Designing a minibinder against a Ligilactobacillus PTS sugar transporter subunit IIB

The binder covers a methionine-rich helix and neighboring loops on its target, the PTS sugar transporter subunit IIB from an unclassified Ligilactobacillus. This surface has glycines and serines at one end, a hydrophobic middle, and charged side chains along its rim.

Target sequence: MIKVLAACGSGMGSSMMIRLKIQKILKDMGVDAQVESTSVAEAKSIGKQYDIVVVSEQLTNQFGEMPNTHLVGLKNLMDDAEIKDKITPLIAK

The starting design is a 71-residue minibinder that meets this surface with the first two of its three helices.

Starting sequence: MSERERRRRLREELMYYGELFIKEQRRKRSRRELRRQFREALRDFGLSRRFIRRMLRLFPRIYRRAKRAAQ

Predicted complex (target, then binder):
Amino acid sequence: MIKVLAACGSGMGSSMMIRLKIQKILKDMGVDAQVESTSVAEAKSIGKQYDIVVVSEQLTNQFGEMPNTHLVGLKNLMDDAEIKDKITPLIAK
Amino acid sequence: MSERERRRRLREELMYYGELFIKEQRRKRSRRELRRQFREALRDFGLSRRFIRRMLRLFPRIYRRAKRAAQ
């Protein structure tokens, strides 16, 4: 089971909506995943507990190194193809 | 795909995920708070002020759909 954390934008609304989108995409791909959402501030603290952290691309530089976590930056949060393109290699290896 | 078609698809997607978001959160948050969070999410997605106003006019409909789905 893959643990994913969505933390984008200035508030929880965007993070929750992106969580729901990622959850649907992974379900459609047949991936067993737990997808959660939080604030960017909290994600910088707890993100290392997740396999994948998804944020807006411009926010990736606010994160320190997380050696066991893949930090994914999205240019367009509502672009299904971008989400799939960036997450699929991290799952399939 | 035309620009008109892309805007239609984006609106439909935002209504769909907006409905799911509201359905999940409405017992914890007031309608007013959910509308504010929805607006801020649209801003975080980089959408134009005009597009956001159009989506907010649809918010009562999205909210009612989420409310019916939870029953």

All structures and effects described here come from computation, and none was measured experimentally. Each mutant is made from, and compared with, the working design, meaning the best one so far. Residues belong to the binder unless marked as the target's.

1. Problem: Tyr17 in helix 1 rests against target Leu20, Lys21 and Lys24, while Asp44 in helix 2 hydrogen-bonds to target Ser10 and Ser14. What does Tyr17Leu/Asp44Tyr do? Solution: The mutant is predicted to bind worse and is set aside. It has no reliable modelled position on the target, so its new contacts are unknown. Leucine may cover less surface than the ring did, and tyrosine may be too bulky for the serine-lined site.

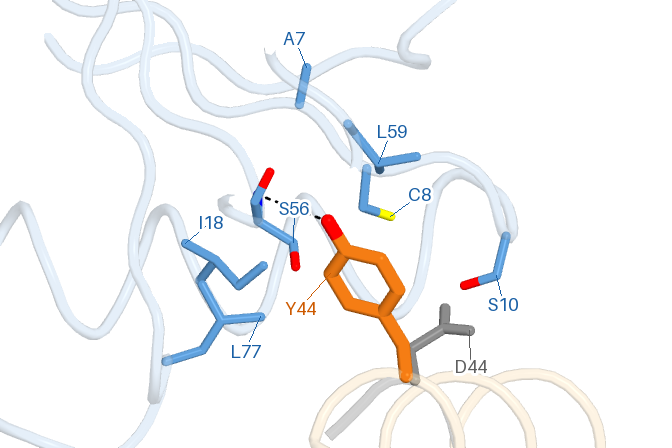
Asp44Tyr near target Ser10, Ile18 and Leu77, with the old side chain in gray, the new one in orange and target residues in blue. Here and below, any dashes link polar atoms that lie close in one sampled model; a bond that most other predictions lack is treated as absent in the text.

2. Problem: Phe21 in helix 1 lies on target Gly13, Met16 and Met17, whereas Met15 in that helix and Arg26 in a loop make no lasting target contact. How does Met15Ala/Phe21Met/Arg26Ile fare? Solution: It is computed to be favorable and becomes the working design. Met21 keeps the same partners, and Tyr17 now reaches target Met17. Flexible methionine may fit this patch more closely than a rigid ring, though the other mutations could contribute.

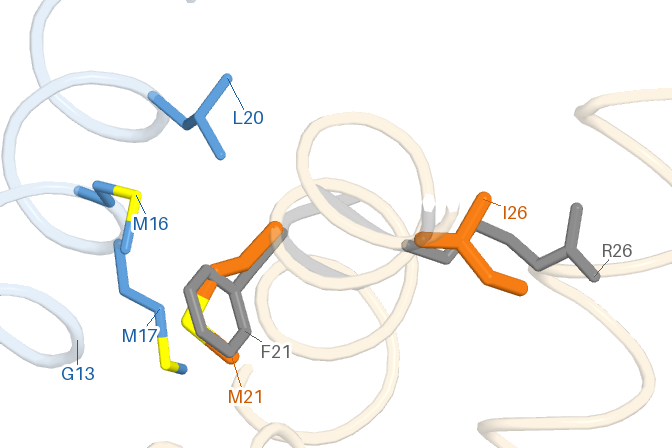
Phe21Met and Arg26Ile, shown with target Gly13, Met16, Met17 and Leu20.

3. Problem: Tyr17 now touches target Met17, Leu20 and Lys21, and Phe45 in helix 2 sits among target Ser14, Met17, Ile18, Leu77 and Met78. What follows from Tyr17His/Phe45Val? Solution: Predicted binding is far worse, and the working design stays. No dependable complex emerges. Shrinking both aromatic residues probably removes much of the hydrophobic contact, but their shares cannot be separated.

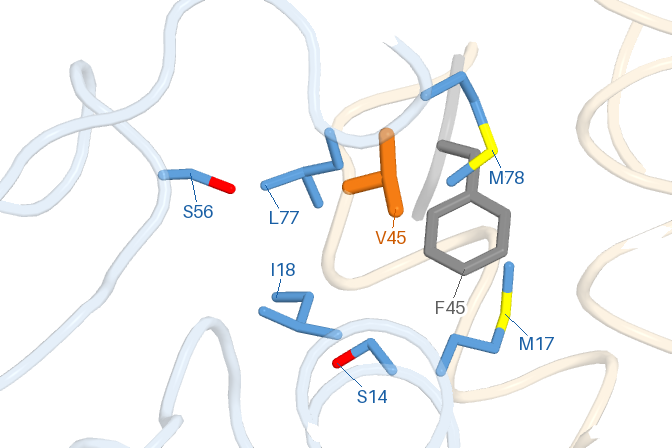
Phe45Val with target Met17, Ile18, Leu77 and Met78.

4. Problem: Glu24 in helix 1 forms a salt bridge with target Arg19, and Asp44 hydrogen-bonds to target Ser10 and Ser14. What is the effect of Glu24Met/Asp44Ser? Solution: The pair is computed to be strongly unfavorable and is dropped. Met24 leans on target Leu20, and Ser44 only grazes the serines. Glu40 picks up hydrogen bonds to the backbone of target Gly11 and Ser14, but these apparently cannot make up for the polar contacts lost.

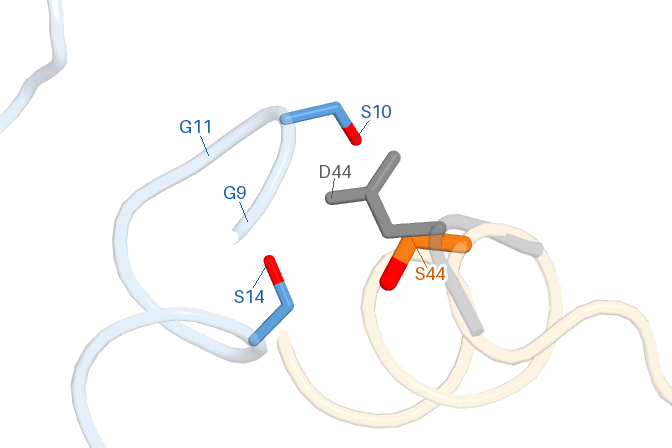
Asp44Ser with target Gly9, Ser10, Gly11 and Ser14.

5. Problem: Glu13 in helix 1 pairs with target Lys21, Ala41 in helix 2 sits against target Gly13 and Ser14, and Phe45 occupies the hydrophobic middle. How does Glu13Leu/Ala41Lys/Phe45Tyr compare? Solution: This mutant is predicted to bind far worse and is discarded. Its placement is uncertain. Leucine cannot form a salt bridge, lysine may lack room where alanine sat, and tyrosine brings a hydroxyl to a largely nonpolar site, so any of them could be responsible.

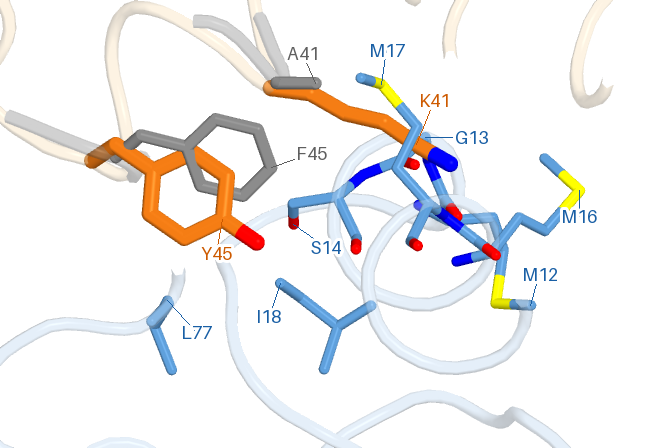
Phe45Tyr and Ala41Lys, overlaid on the earlier design's pose, with target Gly13, Ser14, Met17 and Ile18.

6. Problem: Met21 covers target Gly13, Met16 and Met17, and Phe45 spans from the target helix to target Leu77 and Met78. What happens with Met21Phe/Phe45Tyr? Solution: The computed effect is highly unfavorable, so neither mutation is kept. Phe21 has the same partners as methionine. Tyr45 hydrogen-bonds to the backbone of target Ser14 but loses target Leu77. Accommodating the hydroxyl may shift the ring, although the reversal at position 21 may also carry a cost.

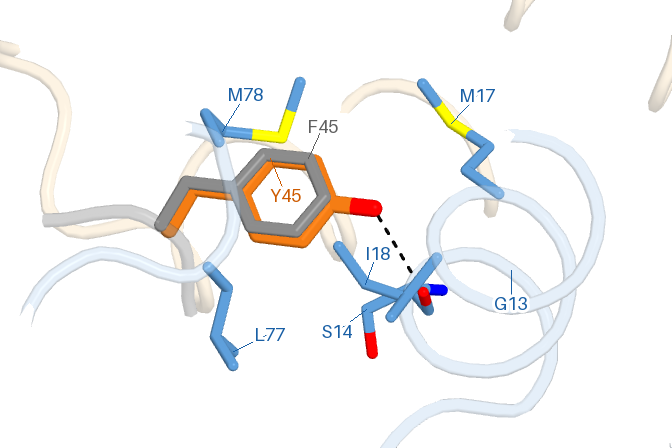
Phe45Tyr with target Ser14, Met17, Ile18, Leu77 and Met78.

7. Problem: Arg9 in helix 1 has no stable target partner, and Glu13 bridges to target Lys21 while lying near the like charge of target Asp80. What does Arg9Lys/Glu13Asp do? Solution: It is predicted to bind better, and both mutations enter the working design. Lys9 forms a salt bridge with target Asp80, despite being near target Lys21, and Asp13 keeps the neighbors that glutamate had. Tyr17 regains target Lys24, and Glu24 adds contact with target Met16. The shorter side chains may line up better with the target's own pair of opposite charges.

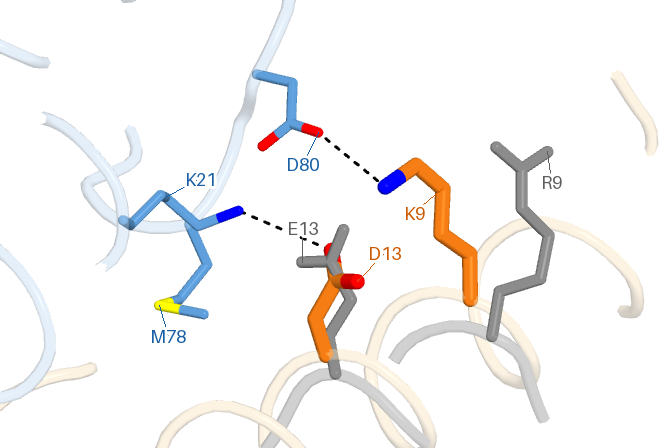
Glu13Asp and Arg9Lys with target Lys21, Met78 and Asp80.

8. Problem: Along helix 1, Lys9 pairs with target Asp80, Leu20 just brushes the target's own Leu20, and Gln25 touches target Met16. How does Lys9Met/Leu20Gln/Gln25Trp fare? Solution: Much worse binding is predicted, and the mutant is dropped. Met9 has no lasting partner, Gln20 remains marginal, and Trp25 touches target Met12 and Met16. Losing the salt bridge, along with the contact between Tyr17 and target Lys24, may outweigh anything the larger ring adds.

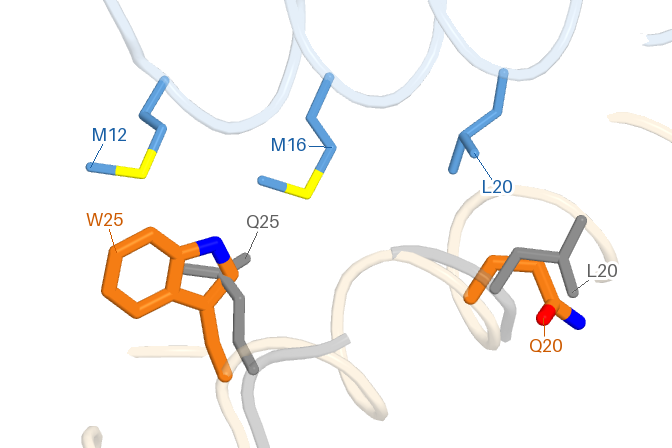
Gln25Trp and Leu20Gln with target Met12, Met16 and Leu20.

9. Problem: Asp13 is salt-bridged to target Lys21, and Gln25 rests on target Met16. What is the effect of Asp13Arg/Gln25Ile? Solution: It is computed to be unfavorable, leaving the working design as it was. Ile25 still touches target Met16. Arg13 hydrogen-bonds to the backbone of target Met78 but puts positive charge beside target Lys21, and Lys9 loses its bridge to target Asp80. Disrupted charge pairing is a plausible cause.

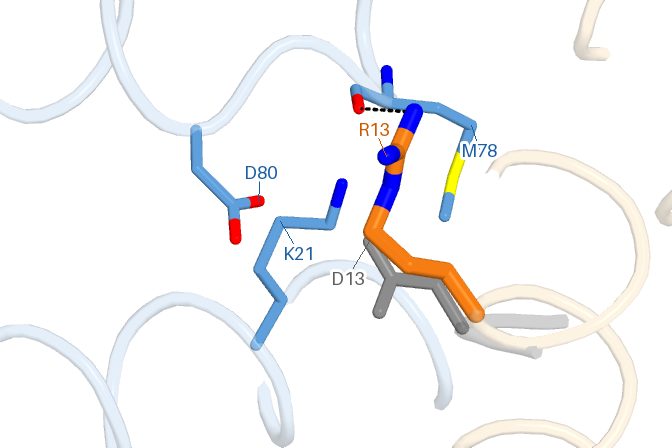
Asp13Arg with target Lys21, Met78 and Asp80.

10. Problem: Ala41 lies against target Gly13 and Ser14, while Ala70 in helix 3 makes no consistent target contact. What follows from Ala41Met/Ala70Leu? Solution: The mutant is predicted to bind far worse and is not kept. Its bound arrangement is unresolved. Methionine may prevent helix 2 from approaching the target backbone closely, though an effect of Leu70 cannot be excluded.

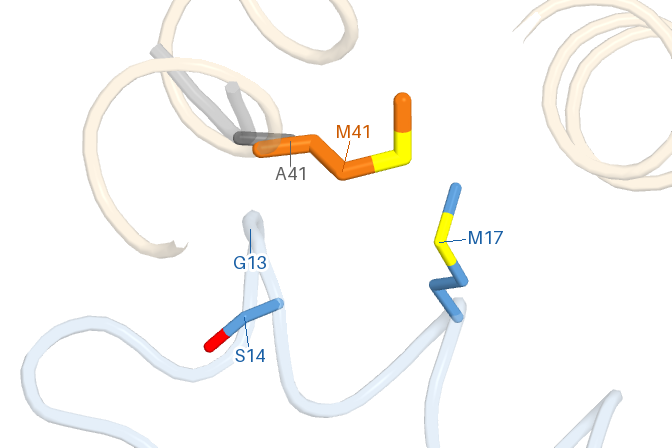
Ala41Met with target Gly13, Ser14 and Met17.

11. Problem: Leu14 in helix 1 touches target Met78, Tyr17 spreads over target Met17, Leu20, Lys21 and Lys24, and binder Leu20 makes only glancing contact. How does Leu14Lys/Tyr17Gln/Leu20Tyr compare? Solution: This combination is computed to be very unfavorable and is discarded. No trustworthy contacts can be assigned. Lysine and glutamine probably make this face of the helix too polar for the methionines opposite, while the role of Tyr20 is unclear.

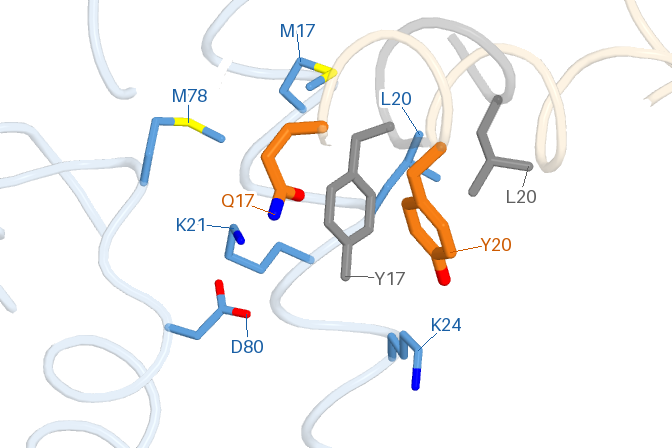
Tyr17Gln and Leu20Tyr with target Met17, Leu20, Lys21 and Lys24.

12. Problem: Asp13 pairs with target Lys21, and Phe45 nestles against target Met17, Ile18, Leu77 and Met78. What does Asp13Gln/Phe45Asp do? Solution: Predicted binding becomes far worse, so the working design stands. The model gives no convincing placement. Glutamine removes the charge needed for the salt bridge, and burying aspartate among hydrophobic side chains is likely to be costly.

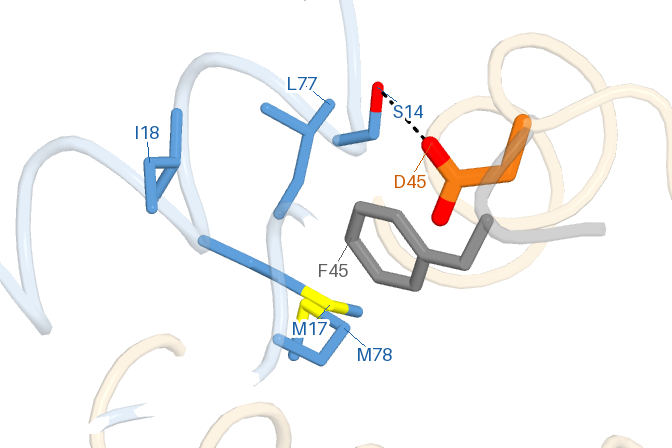
Phe45Asp with target Met17, Ile18, Leu77 and Met78.

13. Problem: Asp13 and Glu24 bridge to target Lys21 and Arg19 respectively, and Phe45 fills the site around target Ile18. What happens with Asp13Asn/Glu24Pro/Phe45Val? Solution: The change is computed to be strongly unfavorable and is rejected. The binding geometry is again uncertain. Both acidic groups are gone, proline may distort helix 1, and valine is probably too short to stand in for the ring.

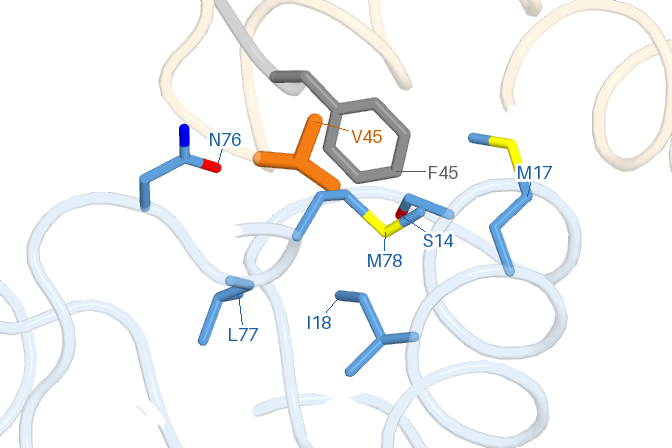
Phe45Val with target Ser14, Ile18, Asn76, Leu77 and Met78.

14. Problem: Neither Leu47, in a loop, nor Phe51, in helix 3, stays in contact with the target. What is the effect of Leu47Val/Phe51Met? Solution: The mutant is predicted to bind better and becomes the working design. Val47 and Met51 also lack persistent target partners, so the contacts do not explain the gain. A change in the binder's internal packing is one possibility.

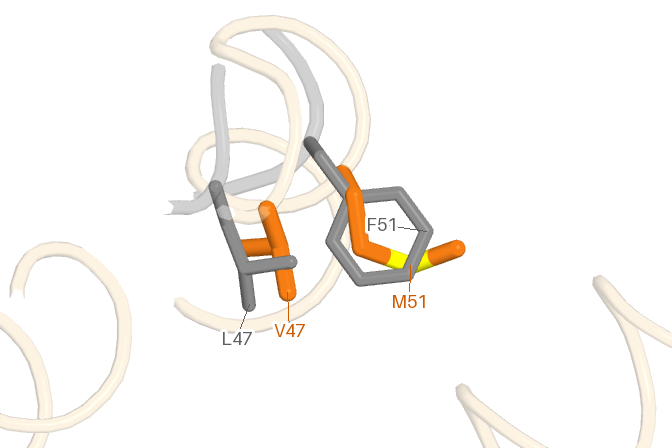
Leu47Val and Phe51Met, with no target residue near enough to draw.

15. Problem: Lys9 bridges to target Asp80, and Ala41 now touches only target Ser14. How does Lys9Arg/Ala41Met fare? Solution: It is computed to be highly unfavorable and is set aside. The binder cannot be placed with confidence. As in mutant 10, crowding by Met41 is a reasonable suspicion, but arginine at position 9 formed no stable bridge earlier and may add to the loss.

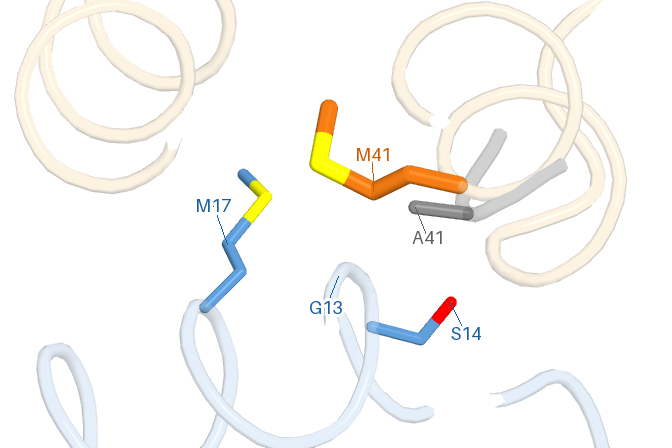
Ala41Met beside target Gly13, Ser14 and Met17.

16. Problem: Leu14 contacts target Met78, Tyr17 lies across target Met17, Leu20, Lys21 and Lys24, and Ala41 meets target Ser14. What follows from Leu14Val/Tyr17Leu/Ala41Phe? Solution: This mutant is predicted to bind far worse and is not carried forward. No reliable bound structure is obtained. The smaller residues may leave gaps along helix 1, while phenylalanine may push helix 2 away from the target.

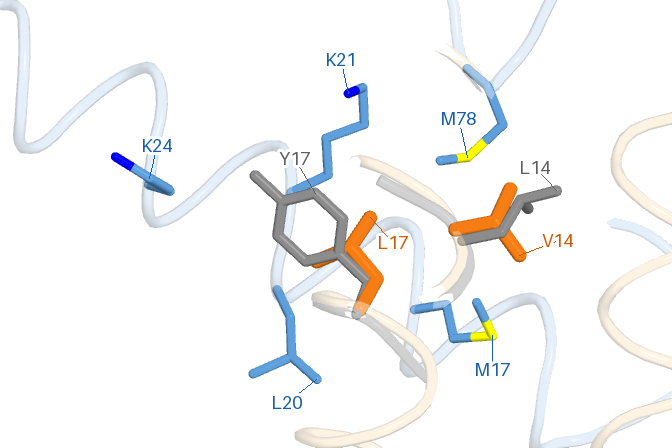
Tyr17Leu and Leu14Val, overlaid on the earlier design's pose, with target Met17, Leu20, Lys21, Lys24 and Met78.

The best design overall is mutant 14, which carries Arg9Lys/Glu13Asp/Met15Ala/Phe21Met/Arg26Ile/Leu47Val/Phe51Met. It is predicted to bind far better than the starting design, and its interface is modelled with confidence.

Final sequence: MSERERRRKLREDLAYYGELMIKEQIRKRSRRELRRQFREALRDFGVSRRMIRRMLRLFPRIYRRAKRAAQ

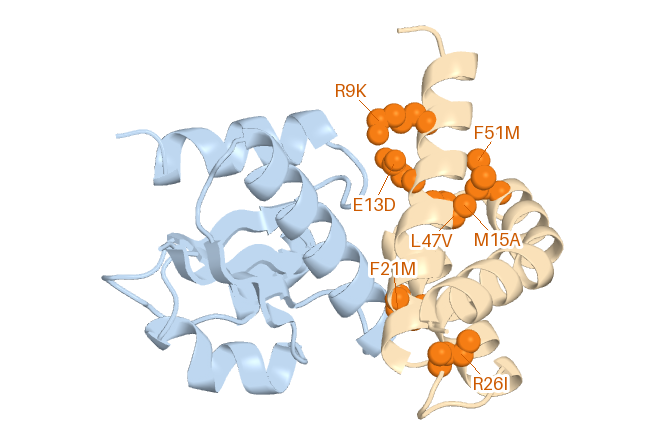
The whole final complex, with the target in pale blue, the binder in pale orange and side chains that differ from the start as orange spheres.

Against this target, the predictions favor a hydrophobic center with matched polar groups around it, although every mutant combines mutations and the role of each position is therefore inferred. In the center they favor aromatic Phe45 against target Met17, Ile18, Leu77 and Met78, and aromatic Tyr17 across the target helix. Flexible Met21 covers target Gly13, Met16 and Met17, with nonpolar support from Leu10 and Leu14 on target Met78 and from Phe38 on target Met17.

At the glycine- and serine-rich end, the predictions favor a small residue at position 41 and a short hydrogen-bond acceptor, aspartate, at 44. On the rim they favor complementary charges: Lys9 for target Asp80, Asp13 for target Lys21, and Glu24 for target Arg19. They argue against adding bulk at 41, putting smaller or more polar residues at 45, shrinking Tyr17, and removing or reversing the rim charges.